# Designing a minibinder against Lapidilactobacillus shikimate kinase

This site on shikimate kinase posed a mixed chemical problem. Nonpolar side chains lay among charged residues and exposed loop backbone, so a binder had to cover greasy surface without leaving buried polar groups unpartnered.

Target sequence: MTVILMGFMGVGKTTTAQVLAQEYQLTQLDNDQFLCQREQATVAELFHQYGEAGFRQRELQACQAAMQQQPQILALGGGMVEAAASREFLQQQAPVLWLKSDFATCWQRIQHDQGRPLVQQLQQAGLAQRFERRQAWYQAVATDVIEVAQQTPHDLAGEIYHRYFK

Starting minibinder, 78 residues: MSIIEKIIPIVAFLVDYIIDNPGDEEGTRKNFAYLRKLLATEEQKEKFDKILEDIGKMKFKDPEEVKEKFAKELRKLA

Predicted complex (target, then binder):
């Protein structure tokens, strides 16, 4: 059984998956890392060679290949739900867990700067508009929801472990 | 099509990708390094680095403003 994790930026999805792997000894894959390793290329290279549609097709193919390895946790990139074919695939999977948070919480978590102004500025600029658009898509493909609220990645990992693996 | 015109849509896609993939700082660095290598001259590469730095200091209302600013600045490299 693979628990697919998705969620908006700032919910702590990547850190939560890392805690599940390290502290609960679950196998995990990150689909963006898996895609780039499988293709032996950066996202920029993939887009340059294949365009956006070709990138999204390969992103889905990587997700399908990652599922065949049967990791206990598969974390998806935030943009996976942008493509209709990917949403259709995800609608056939279970469990697809949406780590759900409100906009204010996502905004506060993103505002913390670690000395990378370009990345932080791009994240801030896109947040509100993407939040609204993505909520409908996450809701359409998710089988399960956890309200993140004020939980840390360690709290979230514990809840996920007890719900699906205990 | 010039290399600049090829890079512009890739940067637009990377803006969306960075927004969607917070915390992947190494991936972000590698992606821009790839684009930088496509530029023909050291002068263009230095100006590209300056564009990244300048945009990182600005405030934008939405991602389309970021993409438009990138495109405008990148066309000056042509």
């Amino acid at each position: 059984m693979t628990v697919i994790l998705m969620g908006f930026m700032g919910v702590g999805k990547t850190t939560t998956a890392q805690v599940l792997a390290q502290e609960y000894q679950l196998t995990q894959l990150d689909n963006d890392q898996f895609l780039c390793q499988r293709e032996q290329a950066t996202v920029a290279e993939l887009f340059h060679q294949y365009g956006e549609a070709g990138f999204r097709q390969r992103e889905l193919q990587a997700c399908q290949a990652a599922m065949q390895q049967q990791p206990q946790i598969l974390a998806l990139g935030g943009g996976m739900v942008e493509a209709a074919a990917s949403r259709e695939f995800l609608q056939q999977q279970a469990p697809v867990l949406w780590l759900k948070s409100d906009f204010a919480t996502c905004w506060q978590r993103i505002q913390h700067d670690q000395g990378r102004p370009l990345v932080q500025q791009l994240q801030q600029a896109g947040l509100a508009q993407r939040f609204e658009r993505r909520q409908a898509w996450y809701q359409a493909v998710a089988t399960d929801v956890i309200e993140v609220a004020q939980q840390t990645p360690h709290d979230l990992a514990g809840e996920i472990y007890h719900r699906y693996f205990k | 099509m010039s290399i600049i015109e090829k890079i512009i849509p890739i940067v637009a896609f990377l803006v969306d990708y960075i927004i969607d993939n917070p915390g992947d700082e190494e991936g972000t660095r590698k992606n821009f390094a790839y684009l930088r290598k496509l530029l023909a001259t050291e002068e263009q590469k230095e100006k590209f680095d300056k564009i990244l730095e300048d945009i990182g200091k600005m405030k934008f209302k939405d991602p389309e403003e970021v993409k438009e600013k990138f495109a405008k600045e990148l066309r000056k490299l042509a």

All structures and interface effects described here were predicted by computation rather than measured. Each step mutated the best binder so far, called the reference, and was compared with it.

## Step 1: Leu35Phe

Leu35Phe was predicted to weaken binding. The binder's leucine had rested against target Ala44, whereas phenylalanine found no stable contact and the binder shifted. The ring was probably too bulky for this space.

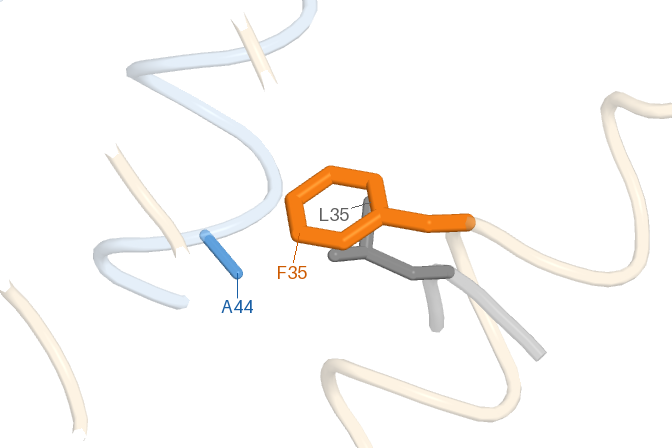
Leu35Phe beside target Ala44, with the old side chain gray, the new one orange and the target blue. Each close-up shows one of several predicted models, with close polar atoms joined by dashes; the text follows the consensus of the predictions, so the two can differ.

## Step 2: Asp16Asn and Tyr34Thr

Asp16Asn with Tyr34Thr gave a predicted loss. Neutralizing binder position 16 removed its salt bridge to target Arg130. Threonine at position 34 hydrogen-bonded to target Thr42 but gave up tyrosine's packing and hydrogen bond with target His48. Either sacrifice could have been responsible.

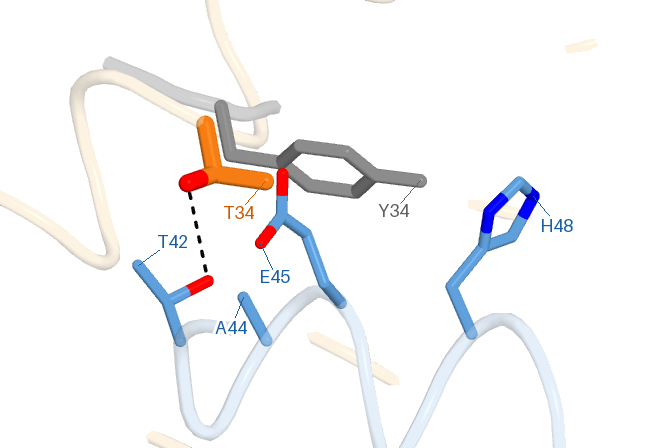
Tyr34Thr with target Thr42, Ala44, Glu45 and His48.

## Step 3: Glu25Ile and Lys61Glu

Glu25Ile with Lys61Glu produced a large predicted gain and became the reference. In the binder's second helix, position 25 moved its contact from target Arg116 to Gly115, while loop position 61 still only grazed the target. Binder Gly56 also gained a backbone hydrogen bond to target Gln121. This step alone could not apportion the credit.

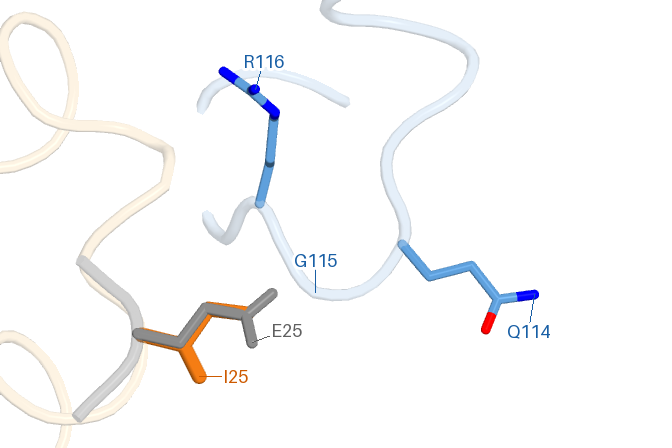
Glu25Ile beside target Gln114, Gly115 and Arg116.

## Step 4: Asn21His and Phe60Tyr

Together, Asn21His and Phe60Tyr were predicted to destabilize the complex greatly. The histidine hydrogen-bonded to target Asp30, but the binder shifted, and its loop residue 60 lost backbone hydrogen bonds to target Gln121 and Gln123. The new bond apparently could not repay that disruption.

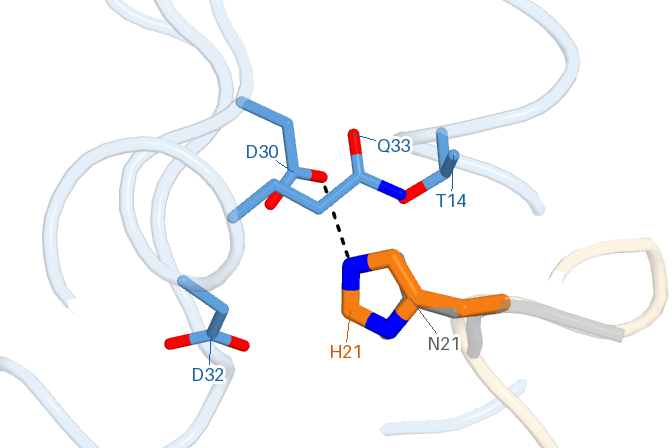
Asn21His near target Asp30, Asp32 and Gln33, with the old binder overlaid on the new pose.

## Step 5: Tyr17Asn and Asp20Ala

A large predicted loss followed Tyr17Asn and Asp20Ala. In the binder's first helix, Tyr17 had covered target Val43, and Asp20 had formed salt bridges with target Arg130 and Arg134. The mutant could not be placed reliably, so lost packing and charge pairing were only plausible explanations.

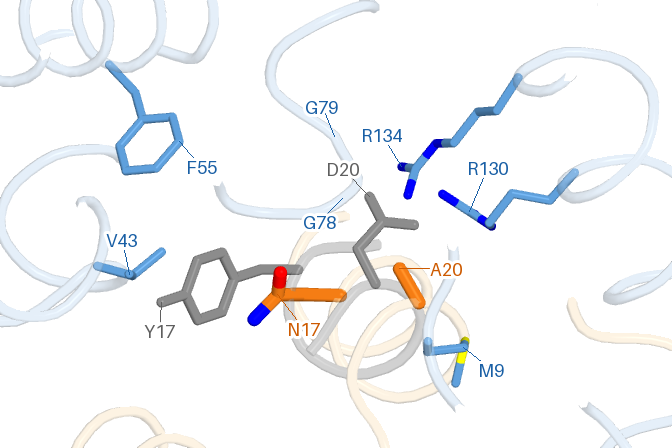
Tyr17Asn and Asp20Ala with target Val43, Phe55, Arg130 and Arg134.

## Step 6: Ile55Val

Ile55Val was predicted to strengthen binding and was carried forward. In the binder's third helix, isoleucine had only brushed target Leu118. Afterwards, binder Val55 and Met58 made backbone hydrogen bonds to target Gln121. Valine's side chain cannot hydrogen-bond, so its smaller size may have let the backbone settle closer.

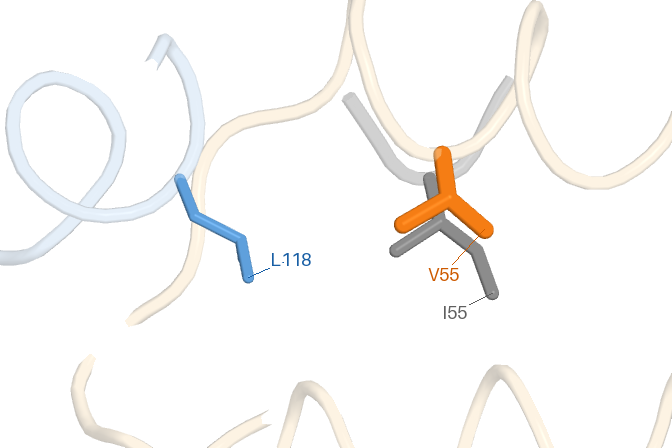
Ile55Val beside target Leu118.

## Step 7: Leu14Gln and Val66Asp

Leu14Gln with Val66Asp was predicted to weaken binding sharply. The original side chains had lain against target Ala44 and Leu118, respectively, and no dependable arrangement emerged without them. Burying polar groups against nonpolar surface costs hydration, which may explain the result.

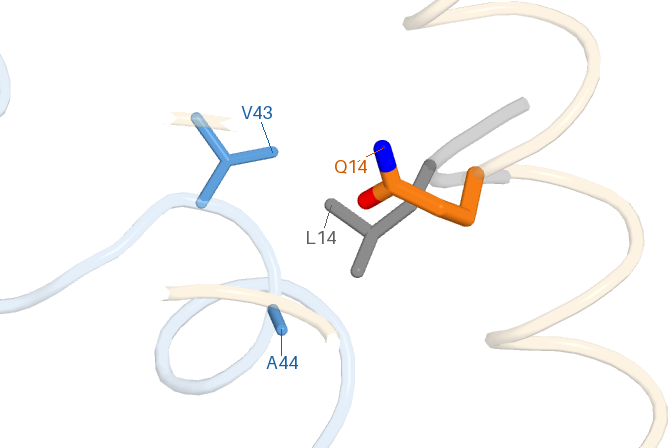
Leu14Gln near target Val43 and Ala44.

## Step 8: Ile19Leu

Ile19Leu caused a large predicted loss. This first-helix position kept target Leu122 and Arg130 as neighbors but exchanged Met9 and Val119 for Leu127. Since leucine and isoleucine are isomers, shape seemed to matter beyond hydrophobicity alone.

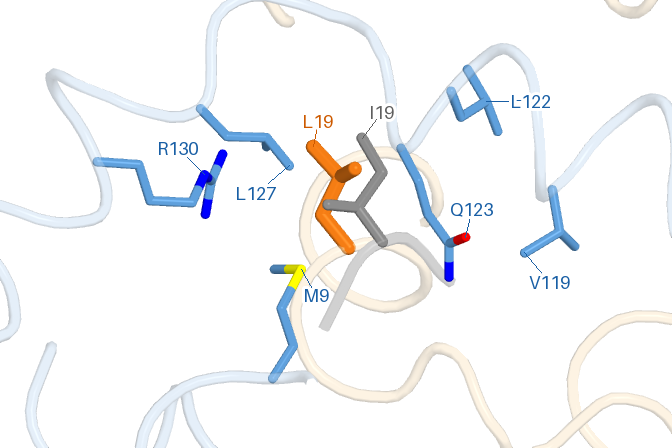
Ile19Leu among target Met9, Val119, Leu122, Leu127 and Arg130.

## Step 9: Phe13Val and Ile19Val

Phe13Val and Ile19Val were predicted to destabilize the complex severely. Binder Phe13 had nestled among target Val43, Phe47, Glu52 and Phe55, while binder Ile19 had reached target Met9 and Leu122. Shrinking both probably left gaps, although the mutant's placement was too uncertain to show this.

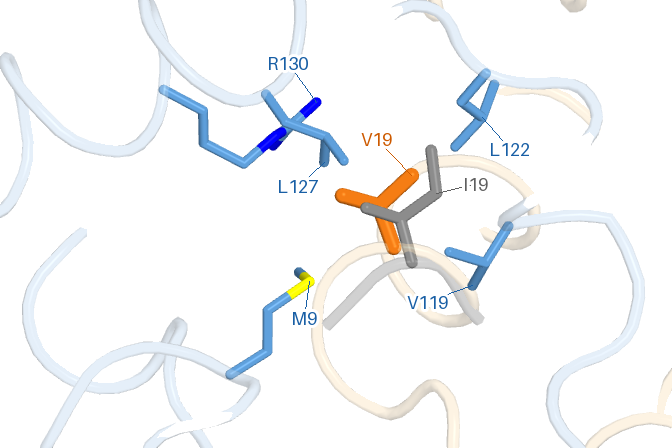
Ile19Val with target Met9, Val119, Leu122 and Arg130.

## Step 10: Ile19Val and Tyr34Phe

Pairing Ile19Val with Tyr34Phe also brought a large predicted loss. Valine retained only target Arg130 as a partner. Phenylalanine preserved tyrosine's packing but lacked the hydroxyl that had bonded to target His48. Both defects may have contributed.

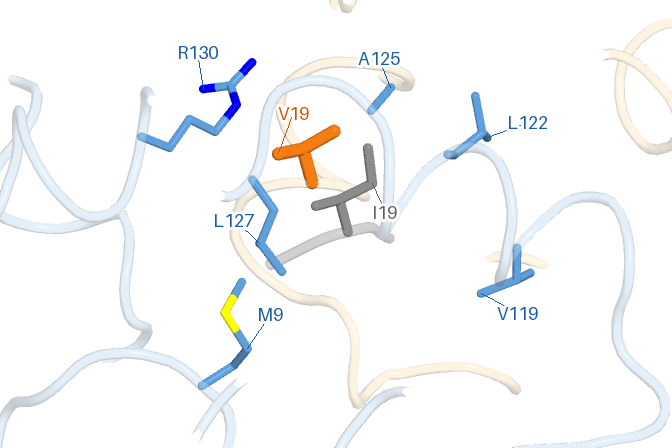
Ile19Val amid target Met9, Val119, Leu122, Ala125 and Arg130.

## Step 11: Ile10Gln

Ile10Gln was predicted to weaken binding greatly. Isoleucine, in the binder's first helix, had spanned target Ala44, Phe47 and His48. Glutamine kept only His48, hydrogen-bonding to it, and the binder sat differently. A polar bond appeared to be a poor substitute for nonpolar coverage.

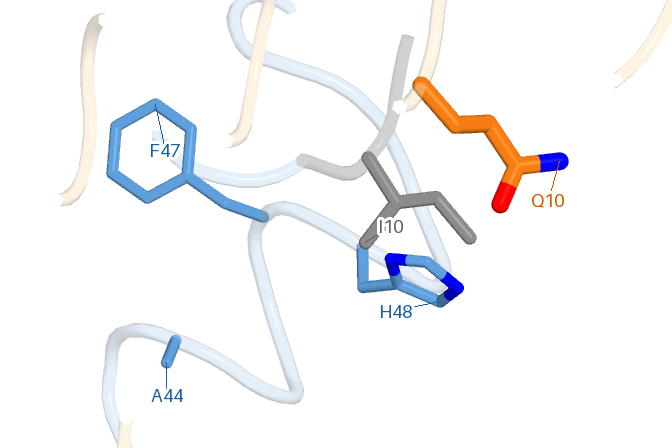
Ile10Gln with target Ala44, Phe47 and His48.

## Step 12: Asp20Ser and Asn31Gly

The predicted loss from Asp20Ser with Asn31Gly was large. Serine lacked the charge that had paired with target Arg130 and Arg134, and glycine lacked the amide that had bonded to the backbone of target Val43 and Ala44. Glycine may also have loosened the second helix, but no trustworthy binding geometry was obtained.

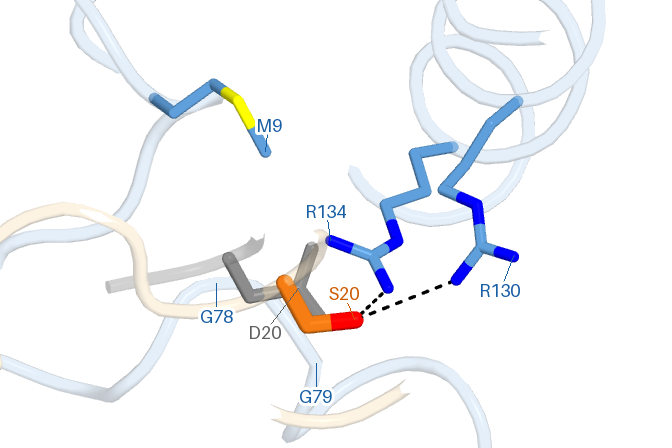
Asp20Ser near target Gly78, Arg130 and Arg134.

## Step 13: Glu61Asn and Asp62Asn

Glu61Asn and Asp62Asn were predicted to stabilize the complex, and both entered the reference. Binder residue 61 still skimmed target Gln123 and Gly126, and binder residue 62 still leaned on that glycine. The loop shed negative charge, but its contacts did not explain the gain.

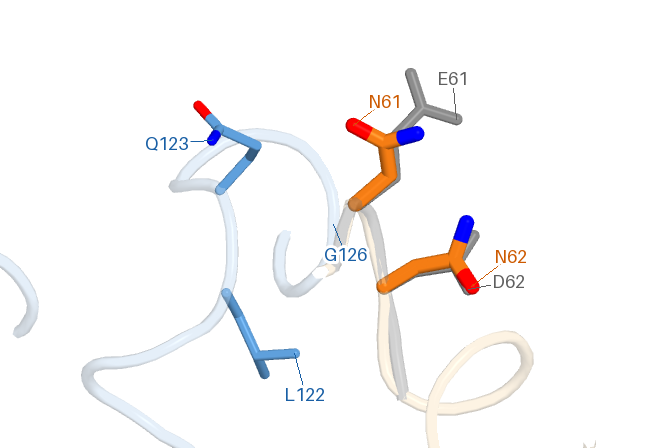
Glu61Asn and Asp62Asn beside target Leu122, Gln123 and Gly126.

## Step 14: Ile18Val and Ile25Phe

Ile18Val with Ile25Phe led to a predicted loss. Valine kept contact with target Pro117 and Leu118, and phenylalanine touched target Gly115 as well as Pro117. The cost may have been indirect: binder Tyr17 lost its hydrogen bond to target Asp32, and binder Pro22 left target Val119.

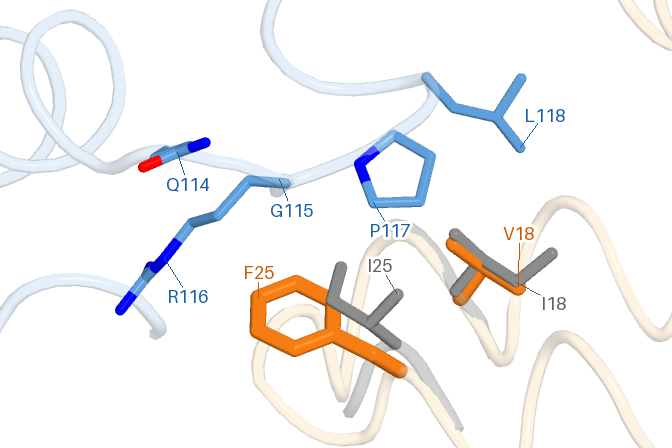
Ile18Val and Ile25Phe along target Gly115, Pro117 and Leu118.

## Step 15: Ile10Leu

Ile10Leu was predicted to destabilize the complex. Leucine held target Phe47 and His48 but missed Ala44, which also lost contact with binder Leu35. Taken with the glutamine result, this suggested that position 10 needed both nonpolar character and isoleucine's shape.

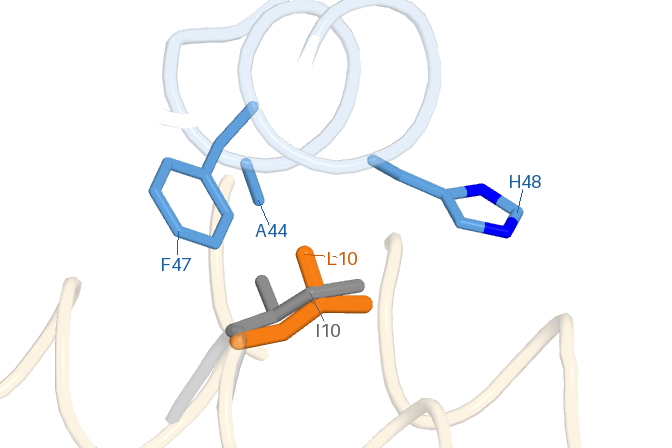
Ile10Leu against target Ala44, Phe47 and His48.

## Step 16: Ile25Glu and Val55Ile

The reversions Ile25Glu and Val55Ile were predicted to weaken binding. Binder position 25 lost its packing against target Pro117, and position 55 lost its backbone hydrogen bond to target Gln121. Valine had helped on its own, so the glutamate's share remained unclear.

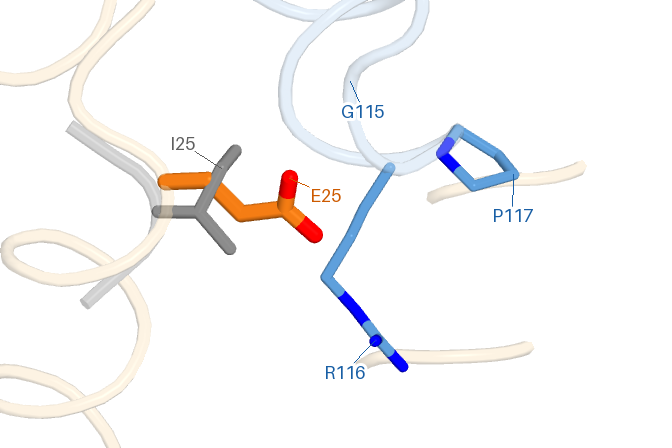
Ile25Glu beside target Gly115, Arg116 and Pro117.

## Step 17: Asn61Lys and Asn62Asp

Asn61Lys with Asn62Asp left predicted binding about the same, and the reference stayed. Lysine made a backbone hydrogen bond with target Gln123, while aspartate remained against target Gly126. This variant differed from the step 6 design only by lysine replacing glutamate at position 61. Removing that glutamate therefore probably explained step 13, which in turn pointed to Glu25Ile in step 3.

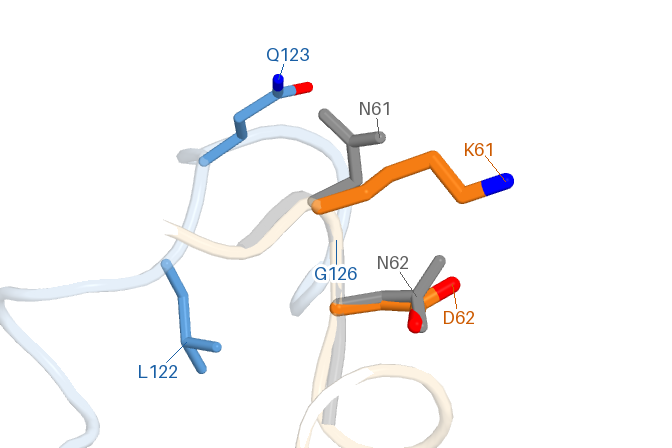
Asn61Lys and Asn62Asp near target Leu122, Gln123 and Gly126.

## Step 18: Asn31Asp and Asn61Gly

Asn31Asp with Asn61Gly was predicted to be roughly neutral and was not kept. Aspartate preserved the hydrogen bonds to the backbone of target Val43 and Ala44 and also bonded to Thr42. Glycine stayed at the fringe of the interface. Both positions seemed to tolerate these substitutions.

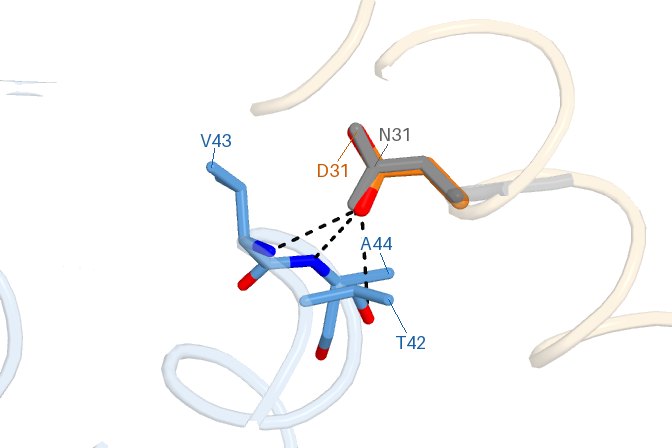
Asn31Asp with target Thr42, Val43 and Ala44.

## The final design

The best design came from step 13. It carried Glu25Ile, Ile55Val, Lys61Asn and Asp62Asn, a large predicted gain over the start, and its interface was modelled with confidence.

Final sequence: MSIIEKIIPIVAFLVDYIIDNPGDIEGTRKNFAYLRKLLATEEQKEKFDKILEDVGKMKFNNPEEVKEKFAKELRKLA

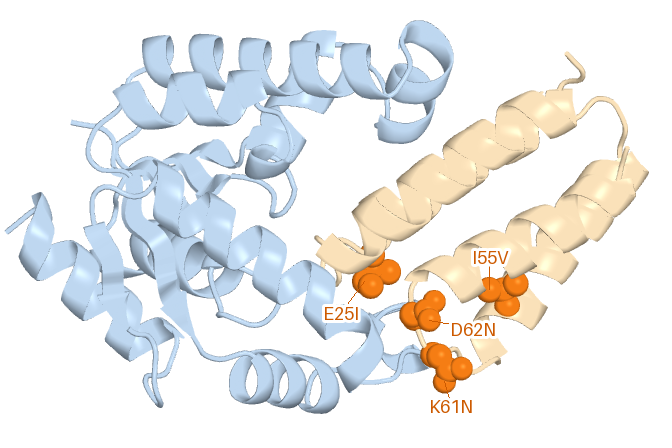
The final complex, with the target pale blue, the binder pale orange and side chains differing from the start as orange spheres.

## What this target wants from a binder

The predictions favored a closely fitted nonpolar face on the binder's first helix. The clearest cases were Ile10, against target Ala44, Phe47 and His48, and Ile19, against target Met9, Leu122 and Arg130. Paired mutations also supported keeping binder Phe13, Leu14, Tyr17 and, in the second helix, Ile25.

Around that face, the favored polar groups had specific partners, though this evidence also came from pairs. Binder Asp16 and Asp20 met the target's arginines, the binder's Tyr34 hydroxyl met target His48, and asparagine or aspartate at binder position 31 met target backbone. A compact Val55 appeared to help the binder's backbone engage target Gln121.

The predictions argued against extra bulk at binder position 35, probably against glutamate at 61, and against shrinking the nonpolar anchors or making them polar. At positions 10 and 19, even replacing isoleucine with leucine was predicted to weaken binding.